# Substitutions in a minibinder against a Xanthomonadaceae DUF3106 protein

A tryptophan, its broad indole ring set among helices rich in arginine, was the most distinctive residue of this site. The target was a DUF3106 domain-containing protein from Xanthomonadaceae, and its partner was an 84-residue minibinder.

Target sequence: MSASRLRLIAVTLPLLLWGHAAIAQSAPPAAWDQLTPAQRDLLIAPVRERWNSADAPTRERMLENARRWEAMTPAERAQARHGMHSWKHLPPEQREEVRALYNKLRTLPEADRQALRERWKEMSPEQRRRWAAENPAPSRDSGRER

Starting binder: MSKAEEAMEDIKEYLFMKTGGKLLDETSESVLYFLKSLLKDQYDEILPKFDPEEKKEFKKLFEEQEKELDKAIEKAKKREKAKK

Predicted complex (target, then binder):
């Protein structure tokens, strides 16, 4: 079970990377506005389906969220985007490291959180793994299930 | 932890990653509204996979988390208006 579908206006991550060749047919153009209407319809179909199956309050929320996205600064948009590509696809050990960090930060006063974040940034992968082993996330019930 | 609790904790960890490692009380109002939408999306995707008793528990956890996001939004409004 995974929550892996396209789901956000922010997730217009093209499967495609920039630097693609021209429009010949097999290499789609880099710019959204250069896509054909059919290509755009294909890419947005999950969003359209979500809209069509939503109730009125959900539709209203989707529009308001889109307006808020448009109002975000570039820094705010980057913040909203950066975590998402990686979470469900992190290797398990890295996911546990993030869980450990999250759960530790939740227990700390605000003043101490910044210090921990700075230390974390400077840790090597091996240091993070060791730190997480010494500071495990509490929850998964004795750390074993599911 | 129950399956519903594990699913909600997974969502919270996902939101934490989405912010680049910030807790809700450190996240701007605009991003918090975006996270609220993400919470709902994850909930809607996962809920049908549960049996009736798990659905009931997951709904309760979801409602609790929505309240936490609403509190964080109110705090962010106050923080952003009063300080800067």
């Amino acid at each position: 079970m995974s929550a892996s579908r396209l789901r956000l206006i922010a997730v217009t991550l093209p499967l495609l990377l920039w630097g693609h060749a021209a429009i010949a047919q097999s290499a789609p153009p880099a710019a959204w506005d250069q896509l054909t209407p059919a290509q755009r319809d294909l890419l947005i179909a999950p969003v359209r389906e979500r809209w069509n199956s939503a109730d009125a309050p959900t539709r209203e929320r989707m529009l308001e969220n889109a307006r808020r996205w448009e109002a975000m600064t570039p820094a705010e948009r980057a913040q909203a985007r950066h975590g998402m590509h990686s979470w469900k696809h992190l290797p398990p050990e890295q996911r546990e490291e993030v869980r450990a960090l999250y759960n530790k930060l939740r227990t700390l006063p605000e003043a101490d959180r910044q210090a921990l974040r700075e230390r974390w940034k400077e840790m090597s992968p091996e240091q993070r793994r060791r730190w997480a082993a010494e500071n495990p996330a509490p929850s998964r019930d004795s750390g074993r299930e599911r | 932890m129950s399956k519903a609790e594990e699913a909600m904790e997974d969502i919270k960890e996902y939101l934490f990653m989405k912010t680049g490692g910030k807790l809700l009380d450190e996240t701007s109002e605009s991003v918090l509204y975006f996270l609220k939408s993400l919470l709902k999306d994850q909930y809607d995707e996962i809920l049908p996979k549960f049996d009736p008793e798990e659905k009931k528990e997951f709904k309760k956890l979801f409602e609790e988390q929505e309240k936490e996001l609403d509190k964080a939004i109110e705090k962010a409004k106050k923080r952003e208006k009063a300080k800067k």

Every structure and binding effect described here was computed, not measured.

That tryptophan, target W87, faced the binder's first helix, as did target Y102. The binder's loop ran past target R113 and R117, and its second helix lay along the target from R61 to A80. Each mutant was built on the current lead, meaning the best design so far, and compared with it. All substitutions were in the binder, and target residues are labelled as such.

## Q42Y and E45D

Neither Q42 nor E45, both in the second helix, had a lasting contact with the target. The prediction classified the mutant as affinity-neutral, so the starting design remained the lead. Y42 lay against target M84 and hydrogen-bonded to its backbone, while D45 stayed unengaged. The added contacts brought no evident benefit.

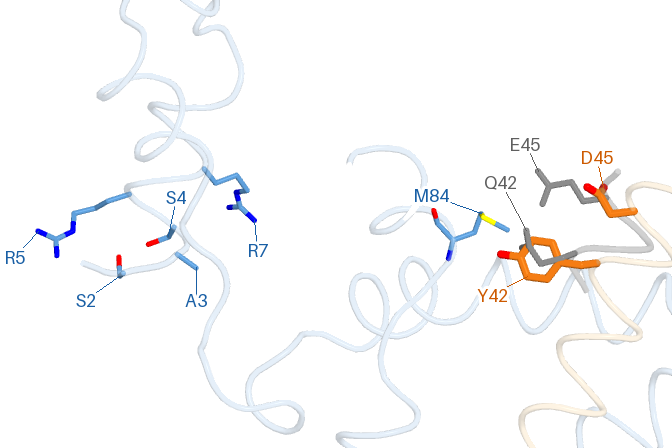
Q42Y and E45D with target S2, A3, S4, R5, R7 and M84, showing old side chains in gray, new ones in orange and target residues in blue. Only one of the repeated predictions is pictured each time, with dashes for its possible hydrogen bonds; the discussion ignores those that don't recur across predictions.

## Y14I and K49Q

Y14, in the first helix, touched target M84 and W87, whereas K49, in the second, had no regular partner. Per the model, binding moved neither up nor down, and the pair was set aside. I14 kept only target W87, and Q49 remained free, suggesting that position 14 did not require an aromatic ring.

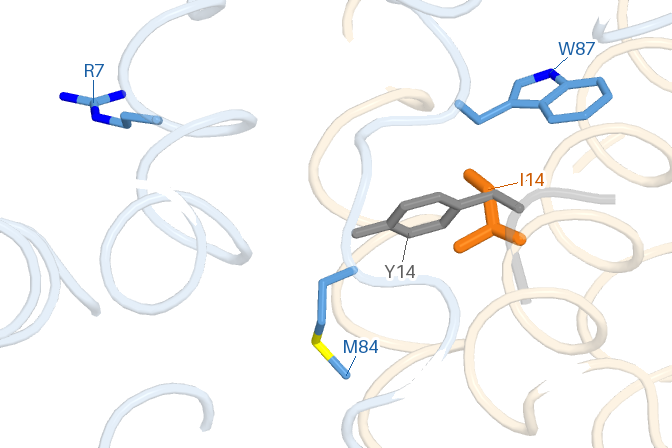
Y14I with target R7, M84 and W87.

## Y33K and Q42K

In the second helix, Y33 rested against target R68 and Q42 made no persistent contact. The mutant's predicted affinity roughly matched that of the current lead, which stayed. K33 still met target R68, plausibly through the hydrocarbon part of its side chain, and K42 found no partner.

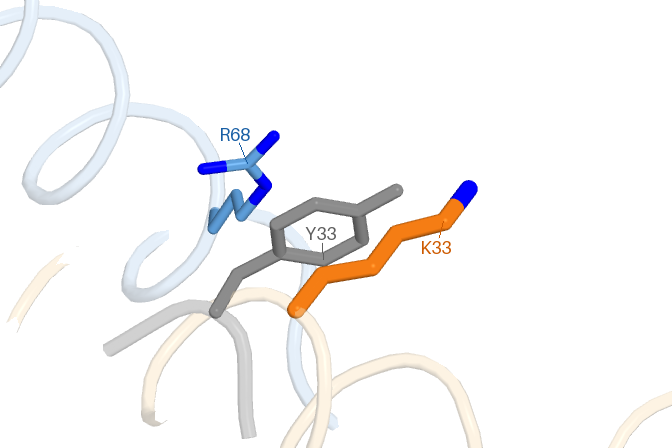
Y33K beside target R68.

## E6W and E13L

Both glutamates sat in the first helix. E6 had no stable contact, while E13 lay against target W87, R99 and Y102 and formed a salt bridge with that arginine. The direction of predicted binding was sharply upward, and this mutant became the lead.

L13 kept all three neighbors, E9 took up a salt bridge with target R99, and W6 reached target R140. Leucine probably suited the aromatic surroundings because it avoided the cost of stripping water from a carboxylate. The substitutions came together, however, so neither could take sole credit.

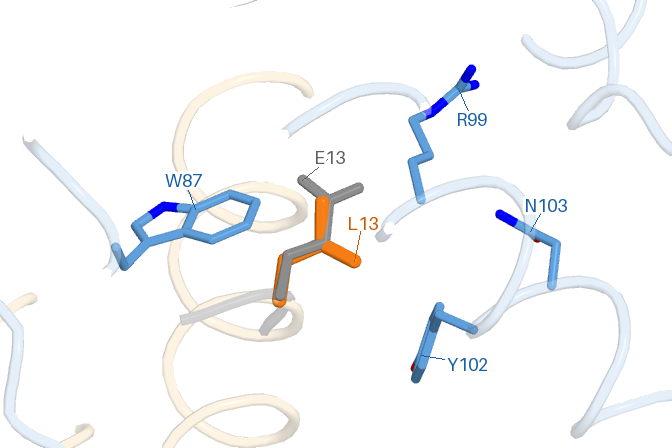
E13L among target W87, R99, Y102 and N103.

## L23V

L23 extended from the loop to target Y102, L105, R106 and R113. Modelled target engagement was greatly reduced by L23V, so leucine stayed. V23 retained only target R113. Valine is also hydrophobic, but it is shorter and branches nearer the backbone, so it probably could not reach far enough to fill this pocket.

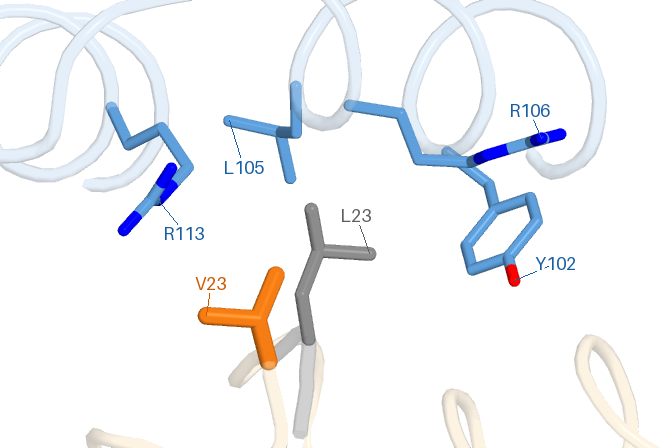
L23V with target Y102, L105, R106 and R113.

## Y14F and L23S

In the current lead, Y14 touched target W87 and L23 occupied the pocket beside target Y102 and L105. The model classed the pair as affinity-reducing, and it was dropped.

F14 kept target W87, but S23 only grazed target R113 and R117, and the G21 backbone lost its hydrogen bond to the latter. An emptied pocket was the likelier cause, although the contacts did not explain why the penalty was milder than with valine.

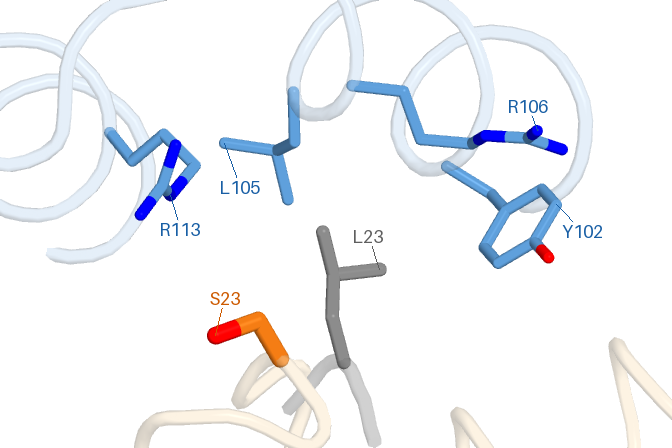
L23S with target Y102, L105, R106 and R113.

## D44F

D44, in the second helix, formed a salt bridge with target R61. Per the model, binding moved upward after D44F, and the substitution was carried forward.

F44 lay against the same arginine, F34 gained target R68 and W69, and S30 hydrogen-bonded to target E76. An aromatic face can associate favorably with arginine, which may have been worth more here than a salt bridge competing with water.

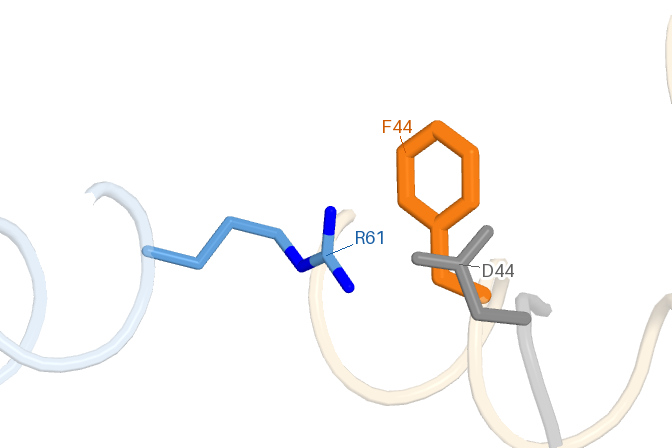
D44F beside target R61.

## E9K and K40E

E9, in the first helix, formed salt bridges with target R99 and R140, while K40, in the second, leaned on target R61. With both charges reversed, predicted affinity decreased steeply, and the lead was unchanged.

The binder shifted on the target, K9 held no lasting contact, and E40 paired with target R50. Placing lysine near arginines was a plausible liability, but its effect could not be separated from that of K40E.

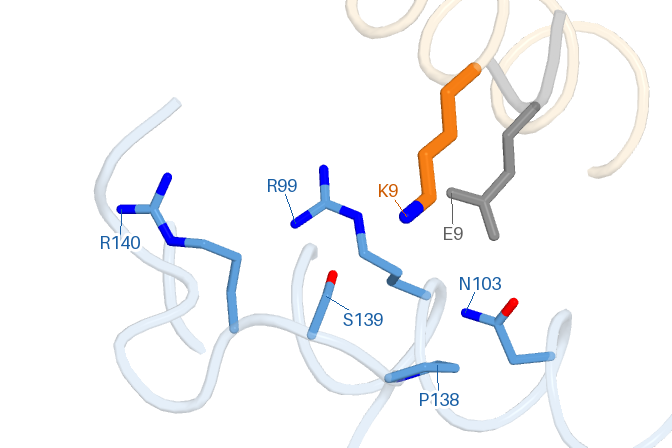
E9K with target R99, N103, P138, S139 and R140.

## F44R

The ring of F44 rested on target R61. The computed direction for binding after F44R was downward, so phenylalanine was retained. R44 still touched target R61 but brought a positive charge close to it. Repulsion, loss of the ring or both could account for the decline.

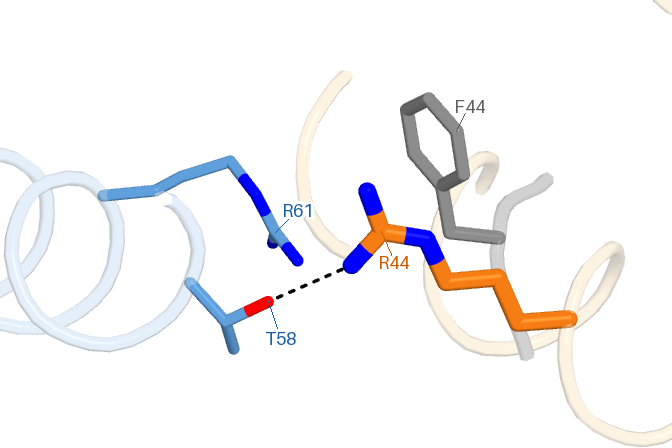
F44R with target T58 and R61.

## E9D and L23E

E9 paired with target R99 and R140, and L23 filled its pocket from the loop. Predicted engagement was reduced relative to the current lead, and neither substitution was kept.

D9 preserved both salt bridges. E23 touched target R106 and R113 but lost target Y102 and L105, suggesting that the pocket favored a nonpolar occupant despite its flanking arginines. A contribution from E9D could not be excluded.

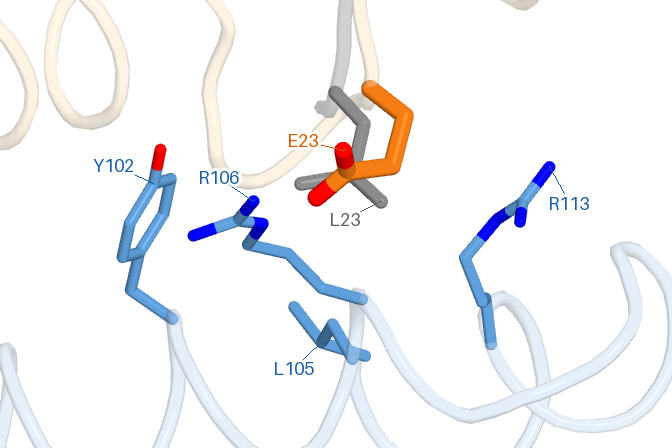
L23E with target Y102, L105, R106 and R113.

## K18I and Y33K

K18, in the first helix, contacted target A80 and M84 and hydrogen-bonded to the backbone of that alanine. Y33 lay against target R68. The prediction classified this mutant as affinity-enhancing, and both substitutions entered the lead.

I18 kept both nonpolar neighbors without the hydrogen bond, K33 stayed against target R68 despite their like charges, and F34 gained target M84. Because Y33K had appeared in an earlier neutral pair, a better hydrophobic match at position 18 seemed the likelier explanation, though K18I was never tested alone.

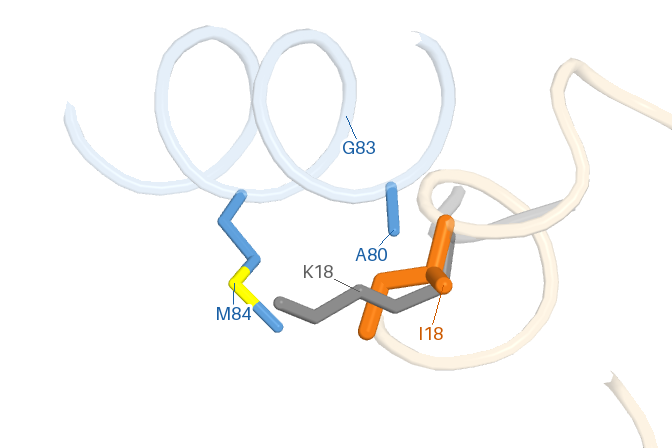
K18I with target A80, G83 and M84.

## T19A

T19, late in the first helix, only brushed target Q79. Modelled binding moved neither up nor down, and threonine stayed. A19 made the same glancing contact, so the threonine hydroxyl probably contributed little.

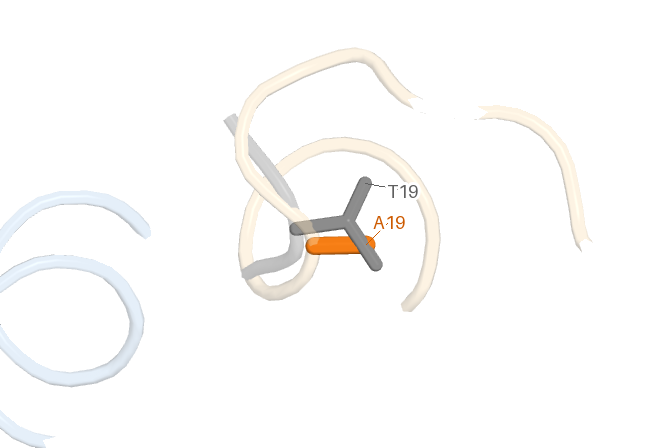
T19A, with no target residue near enough to be drawn.

## S30D and K40D

In the second helix, S30 touched target M72 and hydrogen-bonded to target E76, while K40 contacted target R61. Predicted affinity was about level with the current lead, which was retained. D30 lost the hydrogen bond but touched target A71 and M72, and D40 merely skimmed target R61. Neither new acid formed a salt bridge with the target.

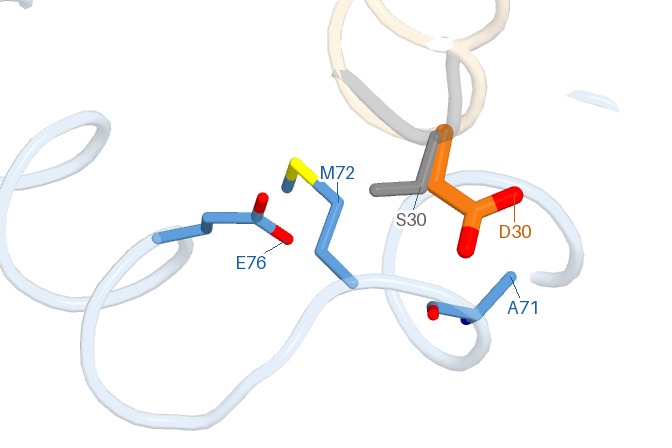
S30D with target A71, M72 and E76.

## K33D

K33 lay against target R68, with the two positive charges close together. Reversing the charge gave no clear direction in computed binding, so lysine stayed. D33 touched the same arginine without forming a salt bridge, suggesting that charge mattered little at this position.

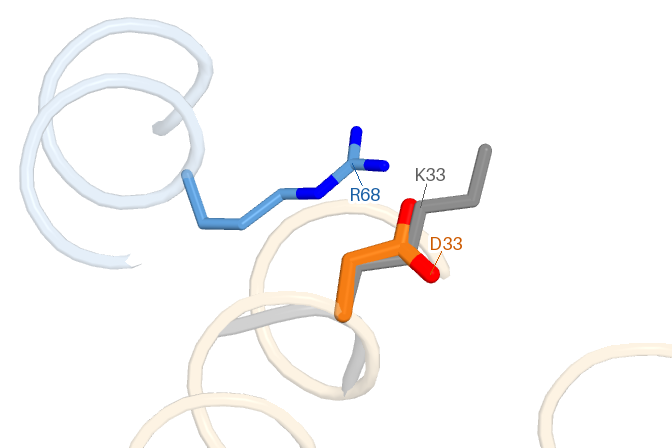
K33D beside target R68.

## F16Y

F16, in the first helix, nestled among target V98, L101, Y102 and L105. Predicted engagement with F16Y was comparable to the current lead, and it was not adopted. Y16 lost target L101 but held the others, while E9 and D10 gained salt bridges to target R106 and R99, respectively. Keeping the ring probably preserved most of the fit.

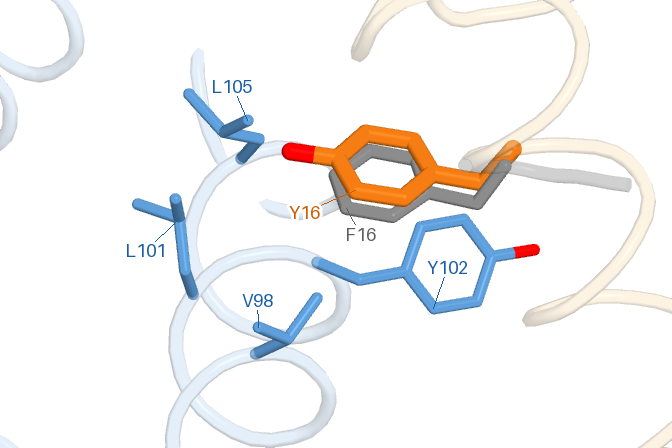
F16Y among target V98, L101, Y102 and L105.

## L23M

L23 again began in contact with target Y102, L105, R106 and R113. The model classed L23M as affinity-neutral, and leucine remained. Unlike valine, serine or glutamate, methionine reached all of those residues, supporting the inference that the pocket needed both length and nonpolar character.

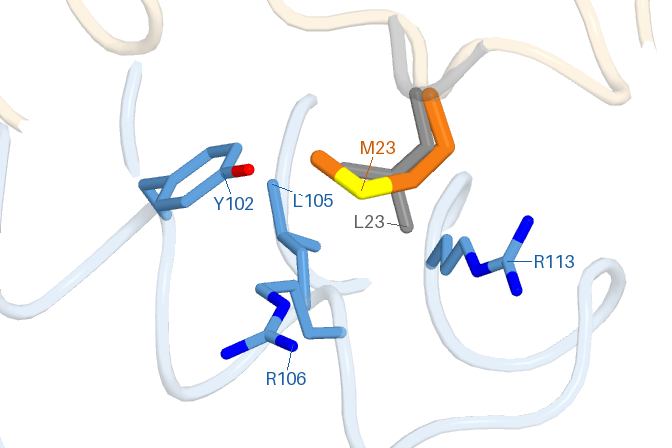
L23M with target Y102, L105, R106 and R113.

## S37T

S37, in the second helix, touched and hydrogen-bonded to target N65. Per the model, binding stayed about where it was, and the lead did not change. T37 preserved the bond and also reached target E64 and R68, but its extra methyl group apparently added little.

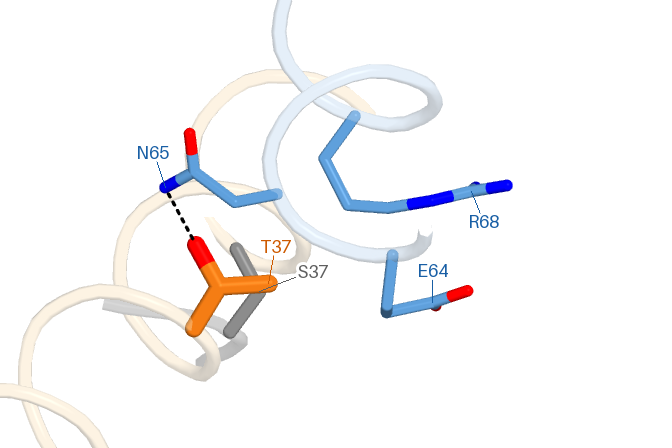
S37T with target E64, N65 and R68.

## K12F

K12, in the first helix, had only marginal contact with target Y102. The mutant's expected affinity roughly matched the current lead, so lysine was kept. F12 was just as peripheral, suggesting that the ring was poorly placed to stack with the tyrosine.

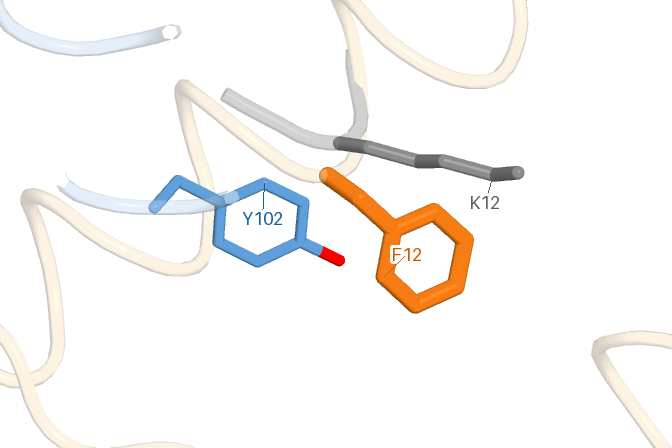
K12F near target Y102.

## V31F and D41E

In the second helix, V31 contacted target M72 and E76, and D41 lightly touched target N65. Predicted binding showed no clear change in either direction, and the pair was not carried forward. F31 spread onto target Q79 and A80 as well, and E41 hydrogen-bonded to target N65. Contacts lost by D10, Y14 and M17 may have offset those gains.

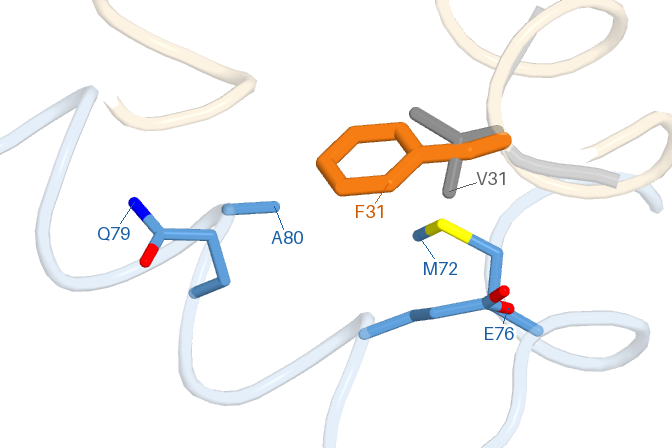
V31F with target M72, E76, Q79 and A80.

## The best design and what the target favored

The best design carried E6W, E13L, K18I, Y33K and D44F. It was predicted to bind far better than the start, with a confidently modelled interface.

Final binder: MSKAEWAMEDIKLYLFMITGGKLLDETSESVLKFLKSLLKDQYFEILPKFDPEEKKEFKKLFEEQEKELDKAIEKAKKREKAKK

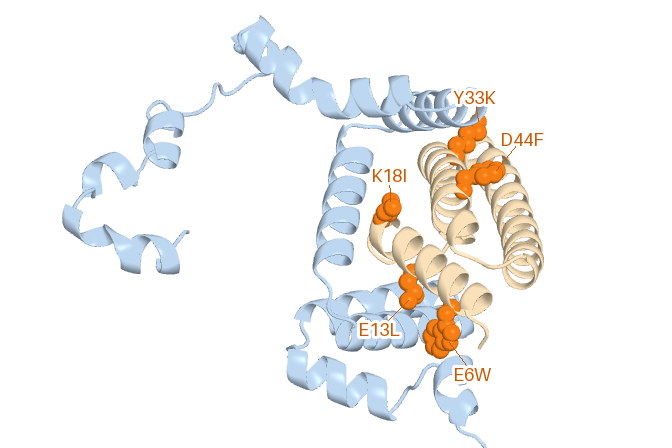
The whole final complex, with the target in pale blue, the binder in pale orange and side chains that differ from the start as orange spheres.

The predictions favored a nonpolar face on the first helix, where L13, Y14, F16, M17 and I18 covered the target surface around M84, W87, V98 and Y102. In the loop, they favored leucine or methionine at position 23, beside salt bridges from D25 to target R113 and from E26 to target R113 and R117. On the second helix, F34 lay against target W69 and M72, and an aromatic ring at position 44 suited target R61 better than either charged residue tried. M17, D25, E26 and F34 were never varied, so their importance was inferred from contacts alone.

The predictions disfavored short or polar side chains at position 23, arginine at 44, and the combined charge reversal at 9 and 40. Positions 12, 14, 19, 33 and 37 tolerated the substitutions tried. Extra contacts alone were often neutral, and each predicted gain included replacing a charged residue that already touched the target with a hydrophobic one.